# Designing a minibinder against ribosomal protein bS6

A tryptophan on a β-strand is the most distinctive residue of this site on small ribosomal subunit protein bS6 from Chloroflexota. Around it, strands and loops present a mixture of hydrophobic and charged side chains to an 86-residue minibinder. All structures and effects on binding described here come from computation, not experiment.

Target sequence: MKQYELVIVISPEVDQENSDKIINNLSTLVNSNEGTIEDWDRWGMRKLAYPINKFREGNYASSLINIDPAKVTTIEGNIRSNEDILRHLLTTKD

Starting binder: SSFKEVYEQLFPELIYVKLMLRKEYYETDDPEEKKELEELMKLFSNVKNFDKKELISALKRAKDFFKNHKEPYEIVKNIVKGFENN

Folding the sequences together gives this model.
């Protein structure tokens, strides 16, 4: 088990209900891979320094995850397959 | 809009750069890269106290570090341009 920091940027076209679903699905994915995930910190809509898929802003959210390093590829694969997540970073916290 | 307002709207991009530096610090086996990353991570721990010129200079130093690191370089380069144009 190792602690990770996850940051995601959700497309501005996604409404609150579907943003909540994205976040909840990620939490469920982490839990189903025998990890734990802390409460999400939702920063709100922010400007992007450069356009991603033509969007100039996005909704930032971050959390801390405890998970086996061997499962990290599964988590990141799921994030990459979600077209509503414009950008992410998952990195060790230490 | 003042630089404070632009800074607040783009502050998450600074966090993103800090996390990219930390990720590389744990991934690289090159002791020269680790040494520069320690300096960069220390520099970026202070960015909230920087004026615009100091912030852009710090971002350019991070960009130069990533010069031969394909995807991180493109991300940081675009972030630098974003701050320069705001």
């Amino acid at each position: 088990m190792k602690q990770y920091e996850l940051v995601i940027v959700i497309s501005p076209e996604v409404d609150q209900e579907n943003s909540d679903k994205i976040i909840n699905n990620l939490s469920t994915l982490v839990n189903s891979n025998e990890g734990t995930i802390e409460d999400w910190d939702r920063w709100g809509m922010r400007k992007l320094a450069y356009p991603i898929n033509k969007f100039r802003e996005g909704n930032y959210a971050s959390s801390l995850i405890n998970i086996d390093p061997a499962k990290v590829t599964t988590i990141e694969g799921n994030i990459r397959s979600n077209e509503d997540i414009l950008r992410h970073l998952l990195t060790t916290k230490d | 809009s003042s630089f404070k307002e632009v800074y607040e709207q783009l502050f998450p991009e600074l966090i993103y750069v800090k996390l990219m530096l930390r990720k590389e610090y744990y991934e690289t086996d090159d002791p020269e890269e680790k040494k520069e990353l320690e300096e960069l991570m220390k520099l970026f721990s202070n960015v909230k106290n920087f004026d615009k010129k100091e912030l852009i200079s710090a971002l350019k130093r991070a960009k130069d570090f990533f010069k031969n690191h394909k995807e991180p370089y493109e991300i940081v380069k675009n972030i630098v341009k974003g701050f320069e144009n705001n």

Binder helix 1 runs from the target's W43 and K47, past R87 and L89, to E5 and D94. Helix 4 meets the target loop bearing A49 and Y50. Each round modifies the reference, meaning the best design so far.

## Round 1: L to Y at position 10, Y to H at position 26

In helix 1, the binder's L10 rests against target K47, L48 and A49, while its Y26 lies against target D94 and hydrogen-bonds to that residue's backbone. Together the replacements are predicted to boost binding, and both enter the reference.

Y10 touches only K47. H26 keeps the backbone bond and adds a hydrogen bond to target T92, so a compact polar ring may suit this end of the site. Neighboring contacts also shift, and neither replacement can be credited alone.

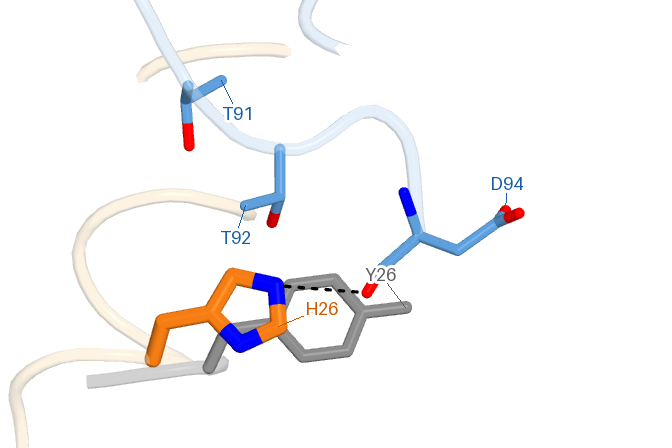
Y to H at position 26 beside target T91, T92 and D94, with the old side chain in gray, the new one in orange and target residues in blue. These views use one predicted model apiece and draw its polar contacts as dashes; only those that persist from model to model count as bonds in the text.

## Round 2: E to R at position 71

The binder's E71, in helix 4, sits against target Y50 and hydrogen-bonds to it. Arginine is predicted to destabilize the complex severely.

The variant cannot be placed reliably on the target. Reversing the charge probably costs the Y50 bond and brings a positive group near target R87.

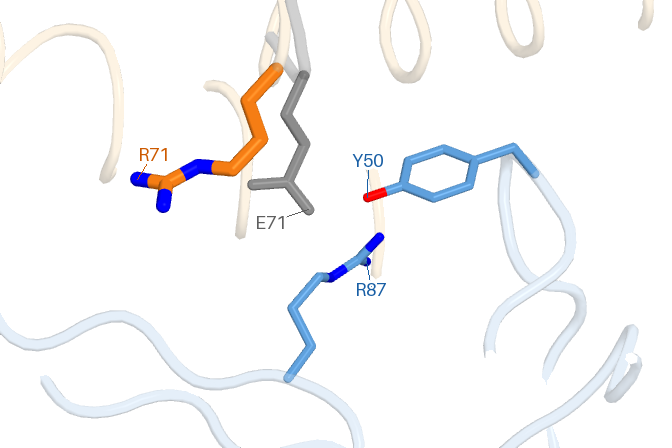
E to R at position 71, overlaid on the earlier pose, with target Y50 and R87.

## Round 3: F to V at position 11, L to F at position 19, E to P at position 71

Binder F11 contacts target W43, L19 nestles among target E5, V7, L89 and T91, and E71 bonds to target Y50. The combination is computed to be highly unfavorable.

No dependable binding geometry emerges. Valine offers W43 less surface, phenylalanine may crowd the strands, and proline removes the carboxylate while possibly straining helix 4. Any of these could be responsible.

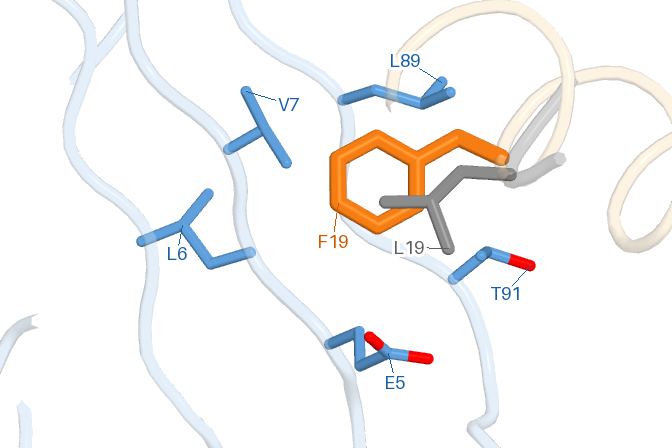
L to F at position 19, overlaid on the earlier pose, with target E5, L6, V7, L89 and T91.

## Round 4: M to I at position 20, K to D at position 23, H to Y at position 26

The binder's M20 and K23 both lean on target L89, and H26 bonds to target T92 and the D94 backbone. These replacements are predicted to diminish binding sharply.

The variant's position is uncertain. Isoleucine and aspartate may reach L89 less well than the long, flexible chains they replace. Tyrosine at 26 is compatible with the starting complex, so its return seems unlikely to explain everything.

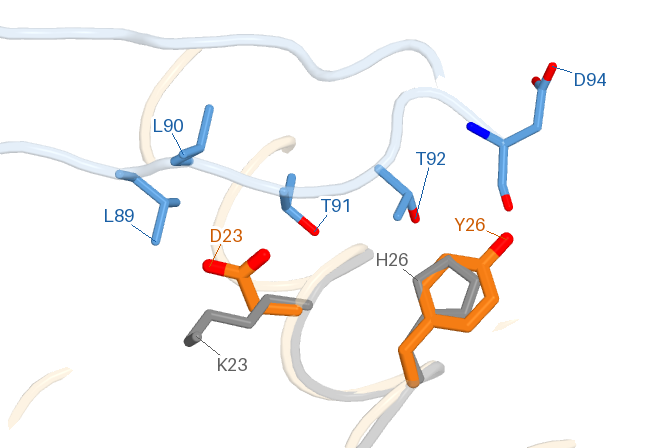
K to D at position 23 and H to Y at position 26, overlaid on the earlier pose, with target L89, L90, T91, T92 and D94.

## Round 5: R to L at position 22

Binder R22, in helix 1, forms a salt bridge with target E5, bonds to the backbone of T92 and K93, and lies along K93. With leucine, the complex is predicted to be greatly destabilized.

The model finds no trustworthy placement. Leucine's side chain can neither pair with a carboxylate nor donate hydrogen bonds, which suggests that arginine's polar tip is an anchor.

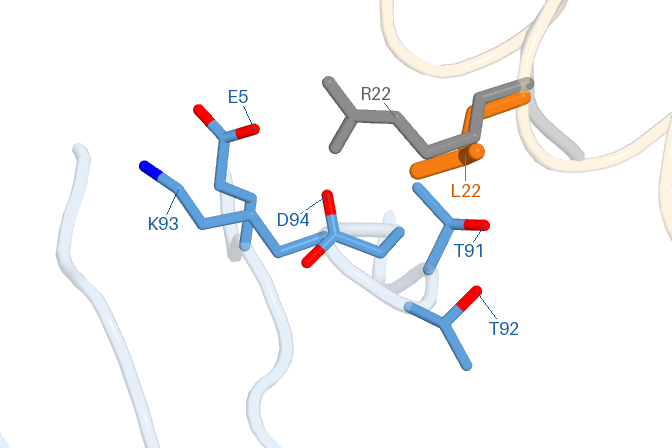
R to L at position 22, overlaid on the earlier pose, with target E5, T91, T92, K93 and D94.

## Round 6: E to Q at position 13, K to V at position 23

The binder's E13 fits against target L48, A49 and Y60, hydrogen-bonds to Y60 and the A49 backbone, and forms a salt bridge with R87. Binder K23 touches target L89. The pair of replacements is computed to be very unfavorable.

How the variant would sit is unresolved. Glutamine keeps glutamate's shape but lacks the charge that complements R87. That is a plausible cause, though the shorter valine at 23 may contribute.

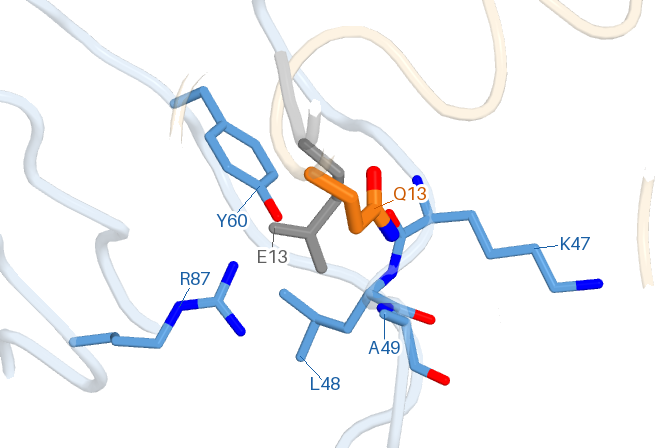
E to Q at position 13, overlaid on the earlier pose, with target K47, L48, A49, Y60 and R87.

## Round 7: P to L at position 12, K to S at position 23, I to L at position 75

Binder P12 tucks among target W43, R46 and Y60, K23 meets target L89, and I75 in helix 4 contacts target A49 and Y50. This set is predicted to diminish binding heavily.

No convincing complex is modelled. Leucine may be too large for the recess beside W43, but its effect cannot be separated from shortening residue 23 or reshaping residue 75.

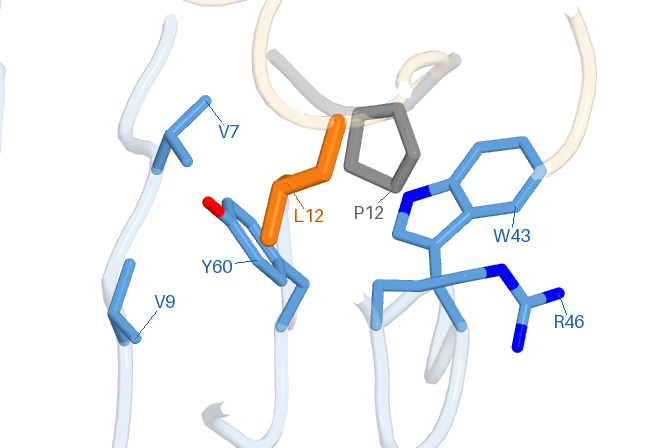
P to L at position 12, overlaid on the earlier pose, with target V7, V9, W43, R46 and Y60.

## Round 8: E to W at position 71

Binder E71 still supplies its hydrogen bond to target Y50. Tryptophan is computed to be unfavorable, though less so than arginine.

The binding arrangement is again doubtful. An indole could in principle stack with tyrosine, but it cannot accept a hydrogen bond as a carboxylate does. Its milder penalty may reflect the absence of a positive charge near target R87.

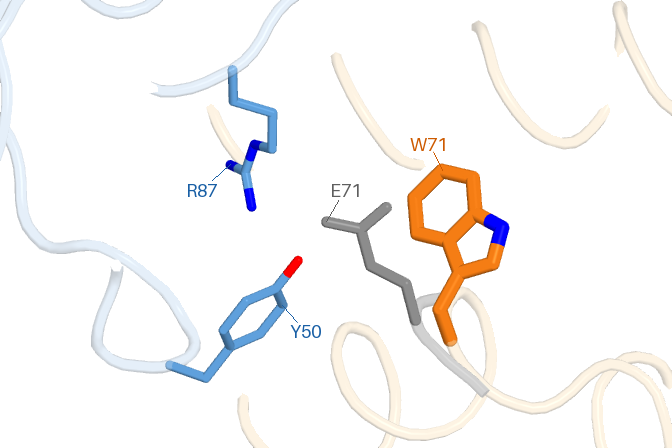
E to W at position 71 near target Y50 and R87.

## Round 9: E to I at position 13

Here the binder's E13, linked to target A49, Y60 and R87, changes alone. Isoleucine is predicted to destabilize the complex drastically.

The variant has no well-defined placement. Although target L48 and A49 offer nonpolar surface, hydrophobic contact apparently cannot substitute for glutamate's salt bridge and hydrogen bonds.

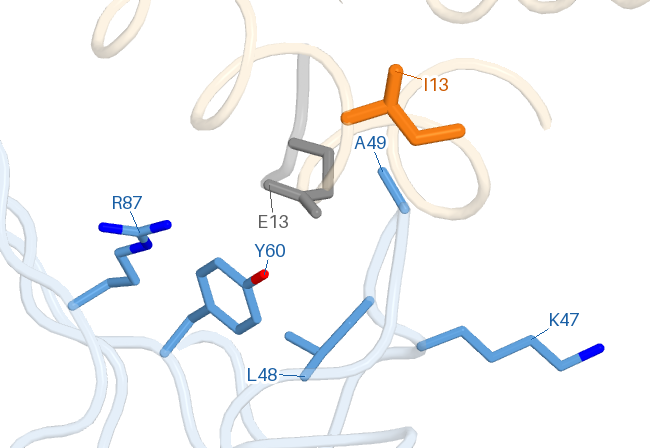
E to I at position 13 among target K47, L48, A49, Y60 and R87.

## Round 10: F to Y at position 11, E to V at position 13, E to Y at position 74

Binder F11 adjoins target W43, E13 holds its polar network, and E74 in helix 4 just grazes target Y50. A steep loss follows: the trio is predicted to diminish binding greatly.

The modelled orientation is unreliable. Given the isoleucine result, losing E13 could be sufficient, so little can be concluded about either tyrosine.

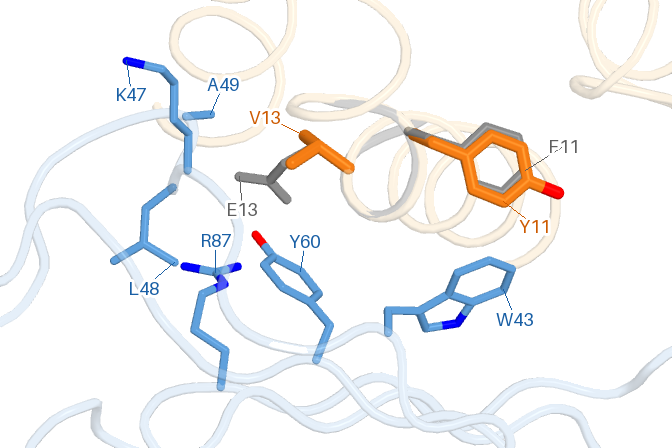
E to V at position 13 and F to Y at position 11, with target W43, K47, L48, A49, Y60 and R87.

## Round 11: Y to D at position 10, Y to T at position 16

Binder Y10 rests on target K47. Y16, further along helix 1, spans target V7, R87, H88 and L89 and bonds to the H88 backbone. Replacing both is computed to be strongly unfavorable.

No credible docking arrangement results. Small polar residues give up considerable contact surface, and both are relatively poor helix formers. The round does not show which tyrosine matters, or whether the incoming residues are the problem.

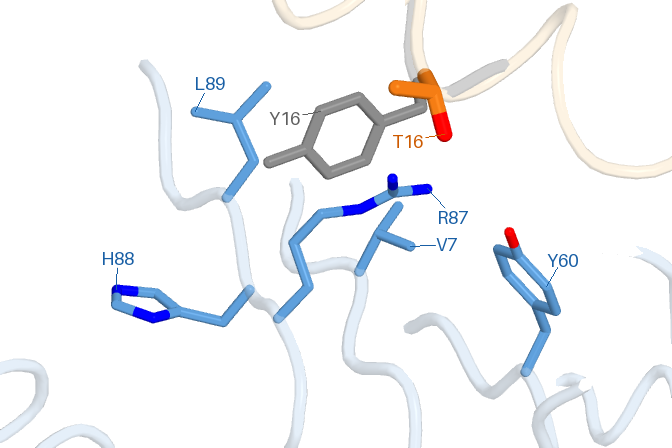
Y to T at position 16, overlaid on the earlier pose, with target V7, Y60, R87, H88 and L89.

## Round 12: H to L at position 26

The binder's H26 hydrogen-bonds to target T92 and the backbone of D94. Leucine is predicted to destabilize the complex substantially.

Its contacts cannot be assigned with confidence. Histidine and the original tyrosine both offer a ring that can hydrogen-bond, and leucine probably leaves this polar loop without a partner.

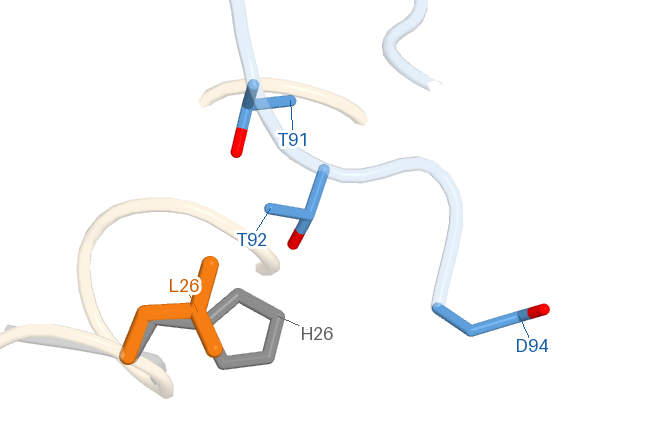
H to L at position 26, overlaid on the earlier pose, with target T91, T92 and D94.

## Round 13: P to A at position 12

Binder P12 occupies the recess formed by target W43, R46 and Y60. Alanine is predicted to boost binding greatly and joins the reference.

A12 touches the same residues. Elsewhere, binder K23 gains a bond to the target's L90 backbone and contact with T91, and binder E71 reaches target R87. Binder L19 loses V7 and T91, and E13 lies less closely against Y60. Alanine stays small while restoring the backbone NH that proline lacks, so a more regular helix 1 may seat better overall.

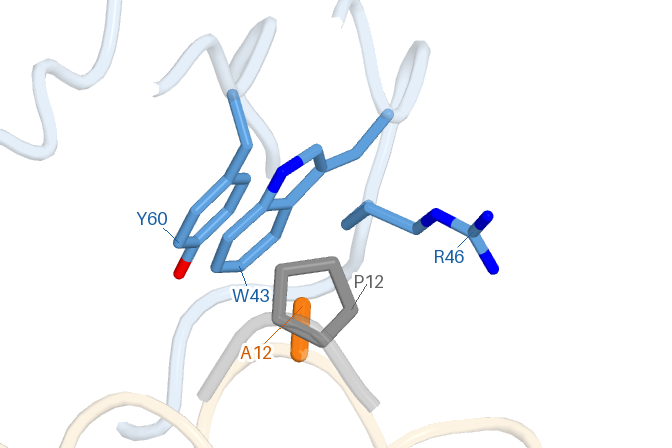
P to A at position 12 among target W43, R46 and Y60.

## Round 14: I to T at position 75

Binder I75 now lies against target Y50 and R87. Threonine is computed to be about neutral, and the reference keeps isoleucine.

T75 hydrogen-bonds to R87. Binder E71 gains a salt bridge with R87 but loses its Y50 bond, while binder N78 meets Y50. These exchanges appear to cancel, suggesting that the E71 carboxylate can serve either target partner.

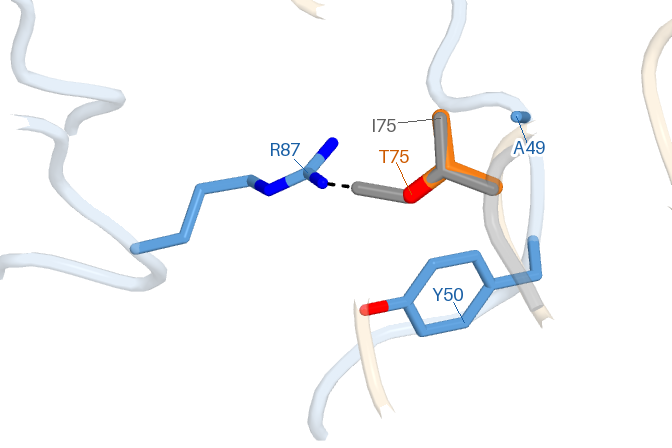
I to T at position 75 beside target A49, Y50 and R87.

## Round 15: Q to D at position 9, Y to V at position 16, E to L at position 74

Binder Q9 contacts target K47, and E74 contacts target Y50. Binder Y16 covers target V7, R87 and L89 and bonds to R87 and the H88 backbone. Together the replacements are predicted to stabilize the complex, and all are carried forward.

D9 only brushes K47, V16 makes marginal contact with Y60, R87 and L89, and L74 lies against Y50. Binder I75 loses contact with R87. Leucine may suit the Y50 ring better than glutamate, but no replacement is isolated, and the thinner contacts do not explain the gain. Tyrosine at 16 is evidently dispensable in this setting.

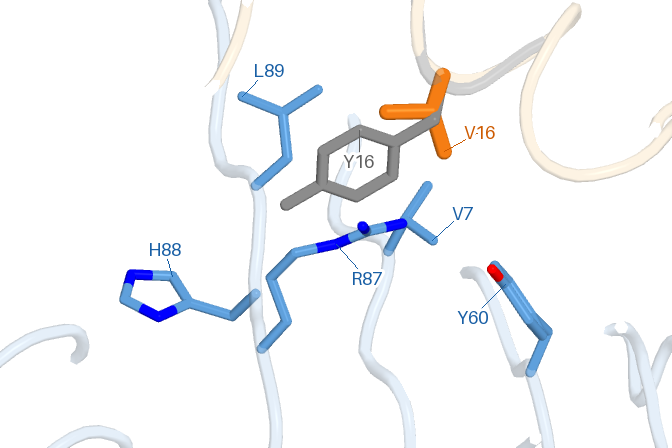
Y to V at position 16 near target V7, Y60, R87, H88 and L89.

## Round 16: D to E at position 9

Binder D9, in helix 1, scarcely reaches target K47. Glutamate leaves predicted binding essentially unchanged, so the reference retains aspartate.

The longer E9 lies against K47 and forms a salt bridge with it. Such a pair may earn little if competing water and lost side-chain freedom offset the attraction.

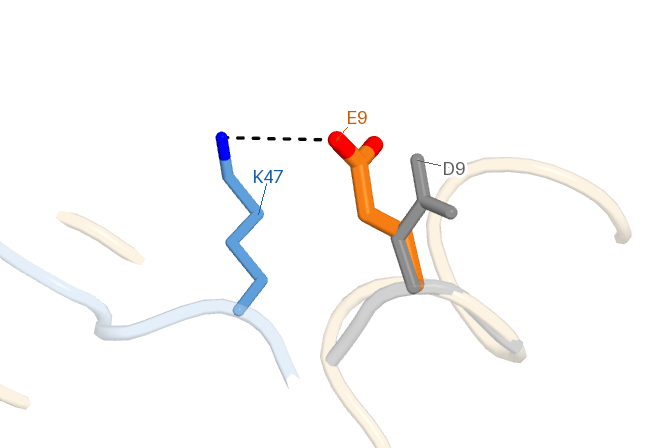
D to E at position 9 beside target K47.

## The overall best design

The design from round 15 is the best overall, with a confidently modelled interface and far better predicted binding than the start. Its new residues are D9, Y10, A12, V16, H26 and L74.

Final binder: SSFKEVYEDYFAELIVVKLMLRKEYHETDDPEEKKELEELMKLFSNVKNFDKKELISALKRAKDFFKNHKEPYLIVKNIVKGFENN

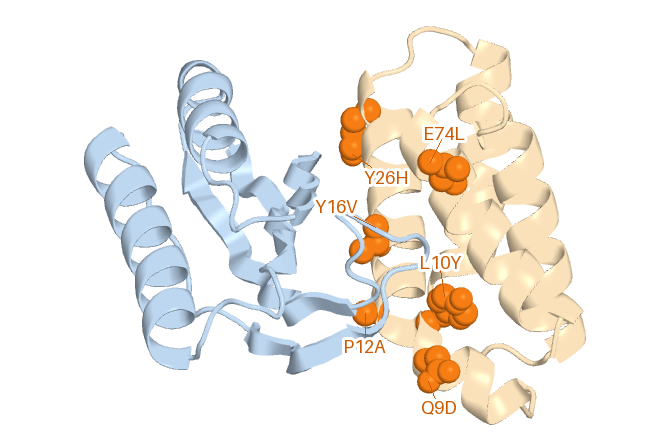
The final complex, with the target in pale blue, the binder in pale orange and side chains that differ from the start as orange spheres.

## What this target wants

The predictions favor a helix with polar anchors: glutamate at binder position 13 for target A49, Y60 and R87, arginine at 22 for E5 and the T92 backbone, and a hydrogen-bonding ring such as histidine at 26 for the D94 loop. Aliphatic replacements at any of these are computed to be very costly. At 12, the predictions clearly prefer alanine to proline beside target W43, R46 and Y60.

On helix 4, they favor glutamate at 71 near target Y50 and R87, and disfavor a positive charge or bulky aromatic there. L74 and I75 cover Y50, although threonine serves about equally at 75.

Binder Y10 contacts target K47 and A49, I15 contacts W43, L19 and M20 cover L89, and K23 reaches the L90 backbone and T91. Keeping these is prudent, but none is tested alone. Position 16 can be small and nonpolar in the final design, and a salt bridge from position 9 to K47 brings no predicted advantage.